Mutations in a minibinder against a Photobacterium acetyltransferase

The target is a CatB-related O-acetyltransferase from Photobacterium, or possibly one domain of it: MKKRKVLLSLKSRKKLKENGISLPKRSLFTRFKLPTEKIVIEQNCRVFKGHNLWSMGAFSYSHSQLPINISVGRYCSIANNVKTMGVNHPLQRFTTSSITYDKGIFPNISETLKIKEILPPPKTTIKNDVWIAENVLIKNGIVINDGAVIAANSVVTKDVPPYAVVGGSPAKIIKYRFPKEVVQELIQIEWWNYRWFDHKDLDLDLDIQAFISVFKELKNKEAIKYFYPQKITL

The starting design is a minibinder of 74 residues: DESLDELIDDFFDDYLEYGSDDDDDEDDEEKEEKKKEFRKLLRAVDKAGASGDEKKLRKAKKAFRKRFGKYLQD

Computed backbone of the complex, before any changes:
């Protein structure tokens, strides 16, 4: 996977701080690994660990060193020791050994071979309002949809549907956070696109059906504004 | 820039909190001098990084590590 390494200047760090974006403590001299394409980090993101950066939506945090071939939506909570799987070795070649596709793996031999490249790991997408508990292993290239929850110590090998709670190894659906009708309404309203936090009287522990009713009323009255985050492109 | 000093001071506050094994007897004058030294050394690293000169960057990083190395991770 093509990458770049970036030592962030003090000016860049000032801009990040002005947008509520924090990087791991003691990382002043870290050369962060980024994908070659530009990434966007929205306001109020917290990266607590690691030396990689990726596109990350507002009000998300990570306690894990995630790979650069990932994107993370808004309001995500990513606990410690969350990882993606390694490269898939070719099962249909005469050997699964990387000697057939990695020119540098055994320098005195593999550099003399006409290696046959494999596809790079596909991008993994974490959407909005996702909670990934600790010690989760994620297959490359899957989509973890809005509102999903991944239980601790899970191995996620397939896409996770919106608002599903999954767990196990391999992870399977345990339940949904809400009844189907409520899930469909939440998918439609996409509350993370709006400035709900301007409404200081909003009961944060409100029952979900009451929340949906309040949100729809605010939207119909044009009393809730669309959220246009501050952001940094790197 | 003076605008960067606020940011640098925040990093210095993190240094003080992170577990500097400072003597509790350190007074405000001693902390202020340490803070000035922190600013000077960190600005030198930043300037060297912007120059693209890897030798200057290594030298500036070494000077910072000698005085404030506990604050860094690799």
């Amino acid at each position: 996977m093509k990458k770049r390494k970036v030592l962030l200047s003090l000016k860049s760090r000032k801009k990040l701080k002005e947008n509520g974006i924090s990087l791991p403590k003691r990382s002043l001299f870290t050369r962060f690994k980024l994908p070659t394409e530009k990434i966007v980090i929205e306001q109020n993101c917290r990266v607590f660990k690691g030396h990689n950066l990726w596109s990350m939506g507002a009000f998300s945090y990570s306690h894990s060193q995630l790979p650069i071939n990932i994107s993370v939506g808004r309001y995500c909570s990513i606990a410690n020791n969350v990882k993606t799987m390694g490269v898939n070795h070719p099962l249909q070649r005469f050997t699964t050994s990387s000697i057939t596709y990695d020119k540098g793996i055994f320098p005195n031999i593999s550099e003399t071979l006409k290696i046959k490249e494999i596809l790079p790991p596909p991008k993994t997408t974490i959407k909005n309002d996702v909670w990934i508990a600790e010690n989760v292993l994620i297959k490359n290239g899957i989509v973890i949809n809005d509102g999903a929850v991944i239980a601790a110590n899970s191995v996620v090998t397939k896409d996770v549907p919106p608002y599903a709670v999954v767990g196990g190894s391999p992870a399977k659906i345990i339940k949904y956070r809400f009844p189907k009708e409520v899930v469909q309404e939440l998918i439609q309203i996409e509350w993370w696109n709006y400035r709900w936090f301007d409404h200081k009287d909003l009961d944060l522990d409100l029952d979900i059906q009451a929340f949906i009713s309040v949100f729809k009323e605010l939207k119909n009255k044009e009393a809730i504004k669309y959220f246009y985050p501050q952001k940094i492109t790197l | 820039d003076e605008s960067l000093d606020e940011l640098i001071d925040d990093f210095f506050d993190d240094y003080l909190e992170y577990g500097s094994d400072d003597d509790d007897d350190e007074d405000d004058e001693e902390k202020e001098e340490k803070k000035k030294e922190f600013r000077k050394l960190l600005r030198a690293v930043d300037k060297a990084g912007a120059s693209g000169d890897e030798k200057k960057l290594r030298k500036a990083k070494k000077a910072f590590r000698k005085r404030f190395g506990k604050y860094l991770q690799d």

All structures and effects described here come from computation, and none has been measured by experiment.

Predicted binding strength for the D10R design is far lower than for the starting design. D10, in the binder's first helix, forms a salt bridge with target K17. With arginine there, the binder can no longer be placed on the target with confidence, so no new contacts can be described. The likely cause is charge reversal, which turns an attraction to the lysine into a repulsion. Aspartate is retained.

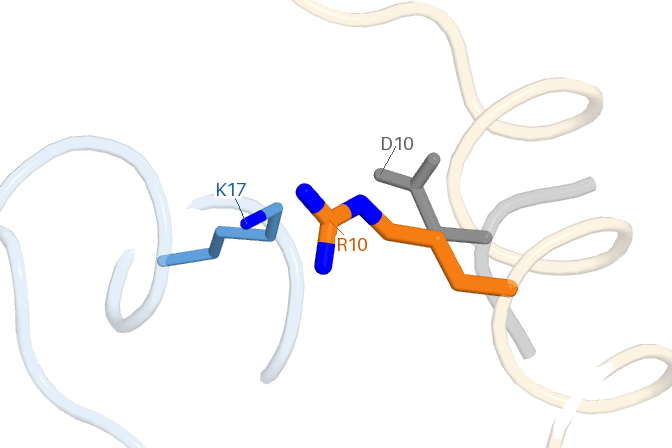
Close-up of D10R and target K17, with the old side chain in gray, the new one in orange and the target's residue in blue. Dashes in these pictures mark polar contacts in a single prediction; the text follows the consensus of the predictions, so the two can differ.

With K61L, modelled binding to the target gets worse. K61, in the binder's third helix, rests against target F29 while holding its positive charge near target R31. Leucine keeps the contact with F29 and removes the like charge, which might be expected to help. Elsewhere, binder Y18 and Q73 lose their hydrogen bonds to target R26, and binder Y71 leaves target L28. The local contacts do not explain the decline, and the part played by these distant changes is uncertain. The starting design remains the best so far.

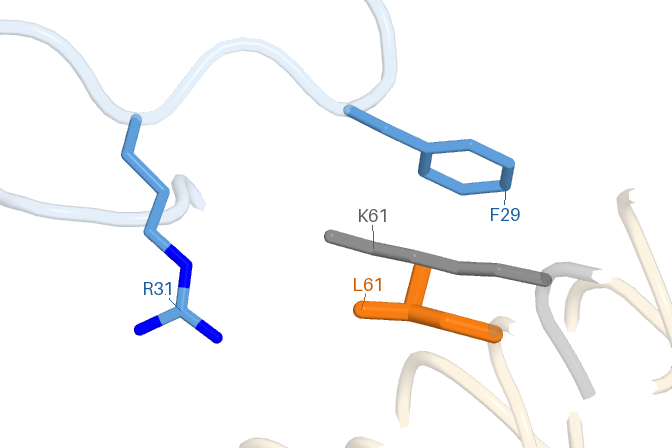
Close-up of K61L with target F29 and R31.

G49N is a probable improvement in predicted binding. G49, in the binder's second helix, has no lasting contact with the target. Asparagine lies against target L7 and forms a hydrogen bond to its backbone. A loop often leaves backbone groups free to take a partner, and a short amide seems well suited to supplying one here. Binder Y18, Q73 and Y71 give up the same contacts as in the previous design, so those losses alone need not make a design worse. G49N is carried forward.

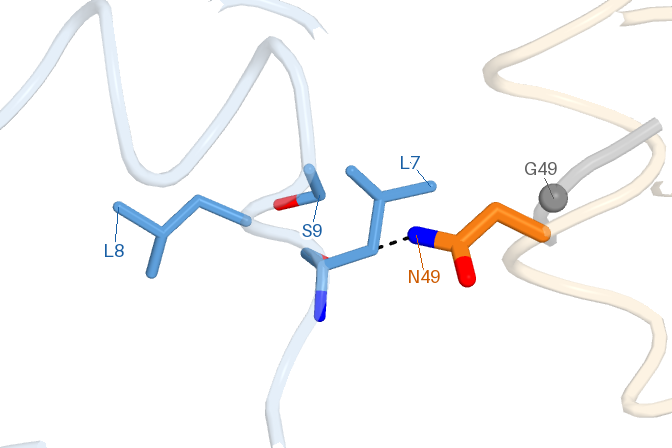
Close-up of G49N with target L7, L8 and S9.

The E54R design is predicted to preserve affinity, roughly matching the best design so far. E54, in the binder's third helix, forms a salt bridge with target R31, whereas arginine finds no stable partner. Meanwhile binder L42 gains contact with target F29, and binder Y71 returns to target L28. Either the salt bridge contributes little or the added packing offsets its loss. In contrast to position 10, this position tolerates charge reversal. The mutation is not kept.

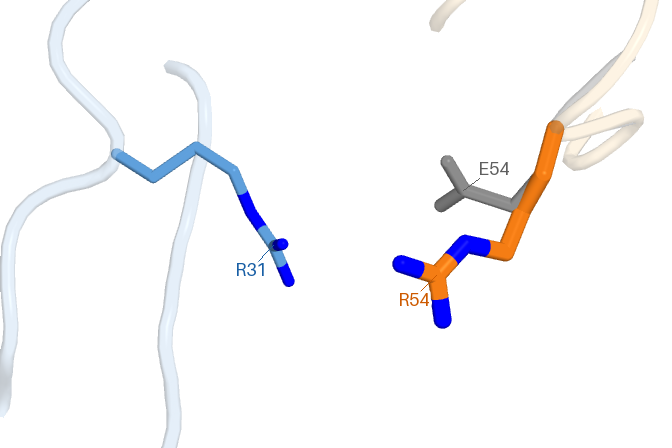
Close-up of E54R with target R31.

The next design, F11Y/E26L, is computed to bind better than the best design so far. F11, in the binder's first helix, lies against target R13 and L28. Tyrosine preserves that packing and adds a hydrogen bond to R13, as befits an aromatic ring with a polar tip placed between a leucine and an arginine. Binder position 26 is in a loop and makes no regular contact with the target as either glutamate or leucine. The new hydrogen bond is a plausible source of the gain, but the mutations are not tested separately, and E26L also makes the binder less acidic. Both are carried forward.

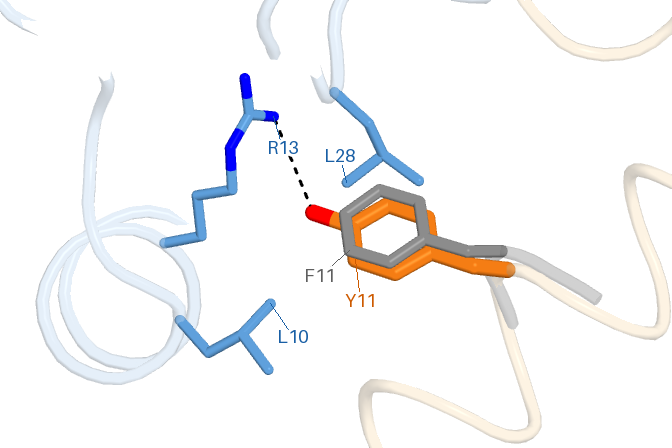
Close-up of F11Y with target L10, R13 and L28.

E2D in the binder leaves predicted binding essentially as it is. The position lies at the beginning of the first helix, and neither glutamate nor aspartate engages the target consistently. Shortening the side chain while keeping its charge apparently changes little that the target can sense. Glutamate stays.

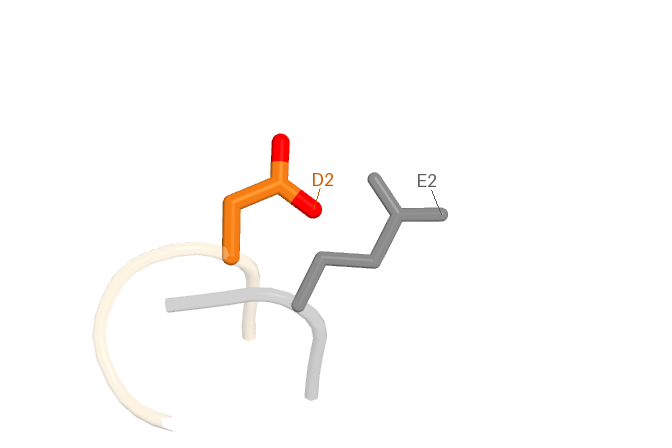
Close-up of E2D, with no target residue near enough to be drawn.

Predicted binding strength for L57F/L72I is lower than for the best design so far. In the binder's third helix, phenylalanine at 57 touches target L7, as leucine does. In the binder's terminal loop, isoleucine at 72 keeps the contact with target F29 and also reaches target L28. Elsewhere, binder Y18 comes away from target R26, and binder K61 is no longer close to target R31. The larger ring or the branching next to the backbone may fit less comfortably, but the contacts do not show which mutation is responsible. Neither is kept.

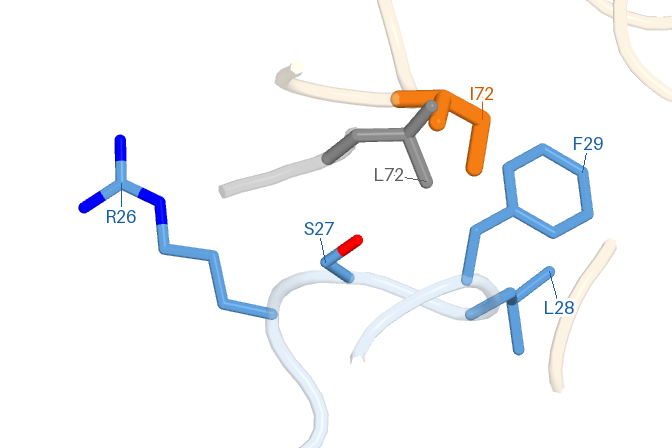
Close-up of L72I with target R26, S27, L28 and F29.

When it comes to Q73N, modelled binding stays about where it is. Q73, in the binder's terminal loop, lies against target R26 and, in this comparison, again shares a hydrogen bond with it, backbone to backbone. The shorter asparagine retains the packing without the bond. Since that bond comes and goes even when glutamine is present, it is probably a minor contributor. The best design so far is unchanged.

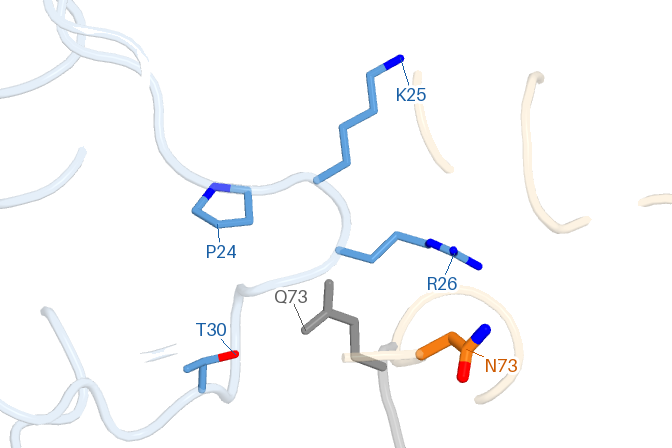
Close-up of Q73N with target P24, K25, R26 and T30.

L7M/D10N is a probable impairment of predicted binding. Both mutations lie in the binder's first helix. Methionine at 7 covers the same target residues as leucine, namely L10, R13 and K14. Asparagine at 10 resembles aspartate in shape but has no charge, and the salt bridge to target K17 dwindles to a glancing contact. Taken with D10R, this suggests that the negative charge matters, although the more flexible methionine may share the cost. Both mutations are dropped.

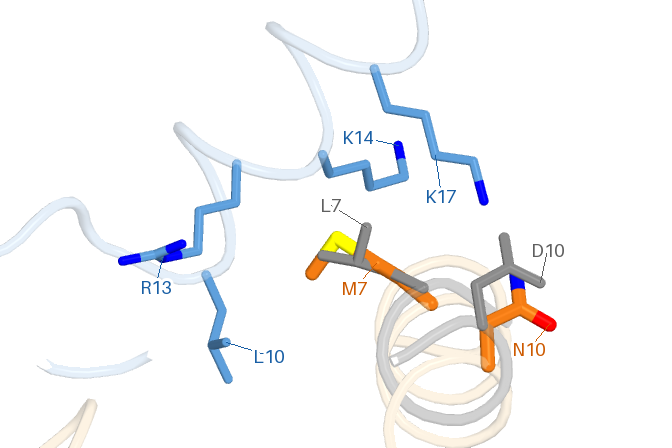
Close-up of L7M/D10N with target L10, R13, K14 and K17.

K61L, now made on the design carrying G49N and F11Y/E26L, is predicted to leave affinity about the same. Leucine again preserves the contact with target F29 and removes the positive charge near target R31, this time without losses elsewhere. The outcome of a mutation can evidently vary with the design that receives it. In neither setting does removing the like charge help, which suggests that the repulsion is mild. Lysine stays.

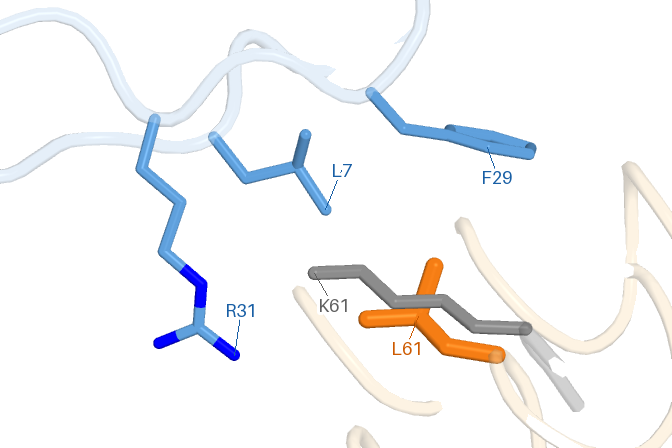
Close-up of K61L with target L7, F29 and R31.

Y18I/F64H hurts computed binding. Y18, in the binder's first helix, lies against target R26 and here forms a hydrogen bond to it as well. Isoleucine still touches the arginine, but has neither a hydroxyl for that bond nor an aromatic face to offer the positive charge. In the binder's third helix, histidine at 64 stays against target F29, though it is smaller and more polar than the phenylalanine it replaces. Either change could account for the decline, and neither is carried forward.

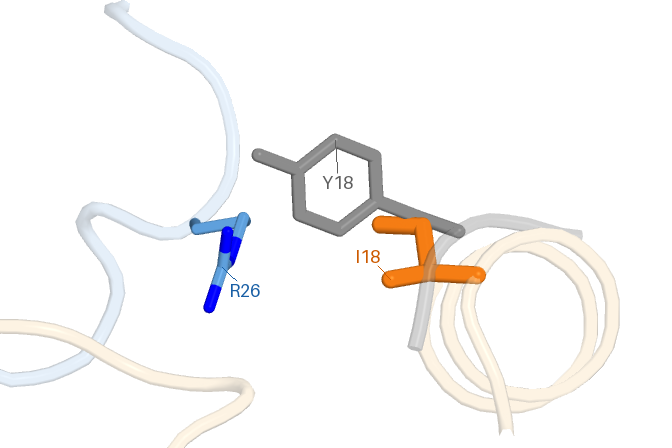
Close-up of Y18I with target R26.

Y71F in the binder leaves expected binding much as it is. This residue of the terminal loop sits against target L28 with or without its hydroxyl. The ring appears to be enough for contact with a nonpolar leucine. The design keeps its tyrosine.

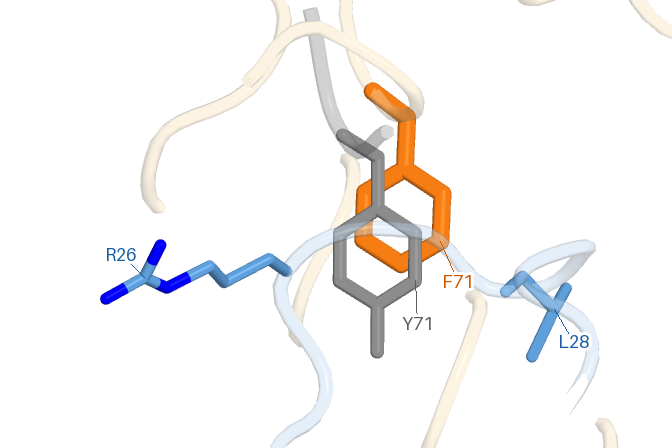
Close-up of Y71F with target R26 and L28.

Predicted binding strength for L16Y is about level with the best design so far. Position 16 belongs to the binder's first helix, but neither leucine nor tyrosine makes a persistent contact with the target. A larger side chain presumably adds little when it has no partner within reach. The mutation is not kept.

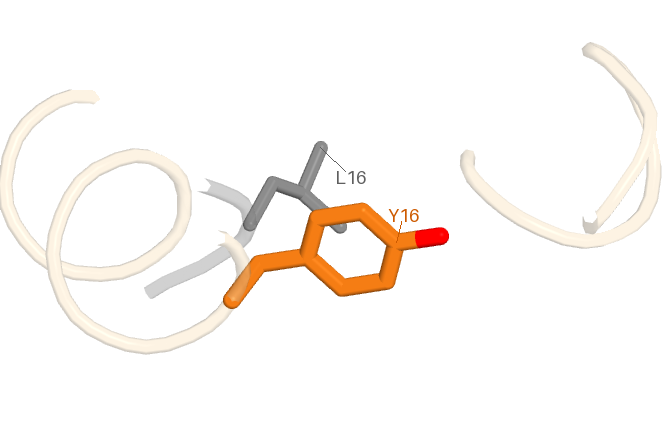
Close-up of L16Y, with no target residue near enough to be drawn.

With L4A, modelled binding gets worse. L4, early in the binder's first helix, fits against target L10 and K14, while alanine only grazes them. Binder L7, one helical turn along, also loses its contact with target L10. The leucine at 4 therefore seems both to cover the target's nonpolar surface and to help keep its neighbor seated. Leucine is retained.

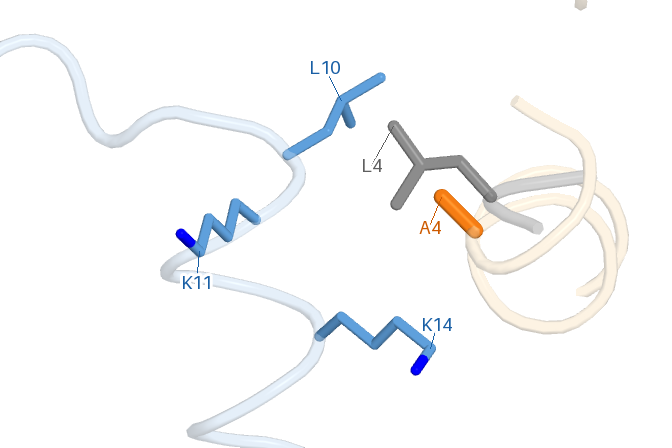
Close-up of L4A with target L10, K11 and K14.

L72G is a probable improvement in predicted binding. L72, in the binder's terminal loop, packs against target F29. Glycine gives up the side chain and instead forms a hydrogen bond between its own backbone and that of F29. Its small size and conformational freedom probably let the two loops approach closely enough to pair. This reading is compatible with L57F/L72I, where a bulky residue at 72 makes no such bond. L72G is carried forward.

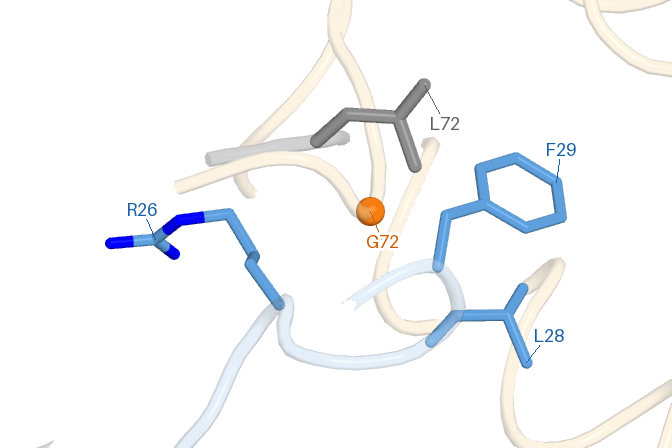
Close-up of L72G with target R26, L28 and F29.

The best design overall carries F11Y/E26L/G49N/L72G. It has a confidently modelled interface and is predicted to bind far better than the starting design: DESLDELIDDYFDDYLEYGSDDDDDLDDEEKEEKKKEFRKLLRAVDKANASGDEKKLRKAKKAFRKRFGKYGQD

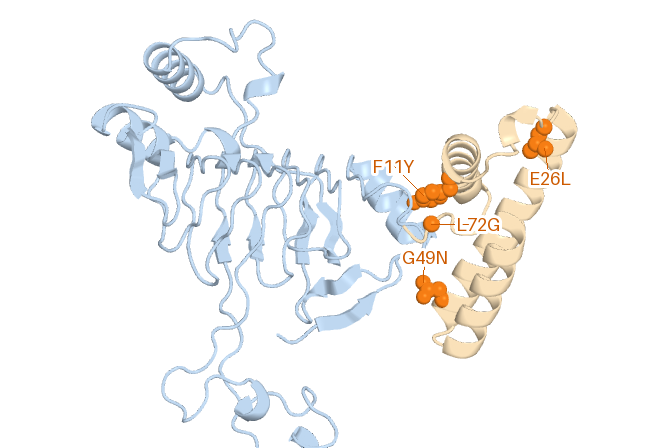
The whole final complex, with the target in pale blue, the binder in pale orange and the side chains that differ from the start as orange spheres.

Against this target, the predictions favor nonpolar cover for its L7, L10, L28 and F29. Binder L4, L7, I8 and L42 surround target L10, binder L42, V45 and F64 meet target F29, binder Y71 meets target L28, and binder L57 meets target L7. Of these binder positions, only 4 and 71 are tested alone: the first prefers leucine to alanine, and the second accepts either tyrosine or phenylalanine. For the target's basic residues, the favored designs have an acid at binder position 10 facing K17, tyrosine at 11 facing R13 and tyrosine at 18 facing R26, though the evidence for both tyrosines comes from paired mutations.

The predictions also favor hydrogen bonds to the target's exposed backbone. Binder N49 supplies one to target L7 and binder G72 to target F29, alongside the untested bonds from binder D46 to target L10 and binder D74 to target R26. The substitutions tried at binder positions 2, 16, 54, 71 and 73 make little difference, and leucine at 61 brings no gain. The changes to avoid are, above all, a positive charge at 10, then a trimmed side chain at 4 and the combinations L7M/D10N, L57F/L72I and Y18I/F64H.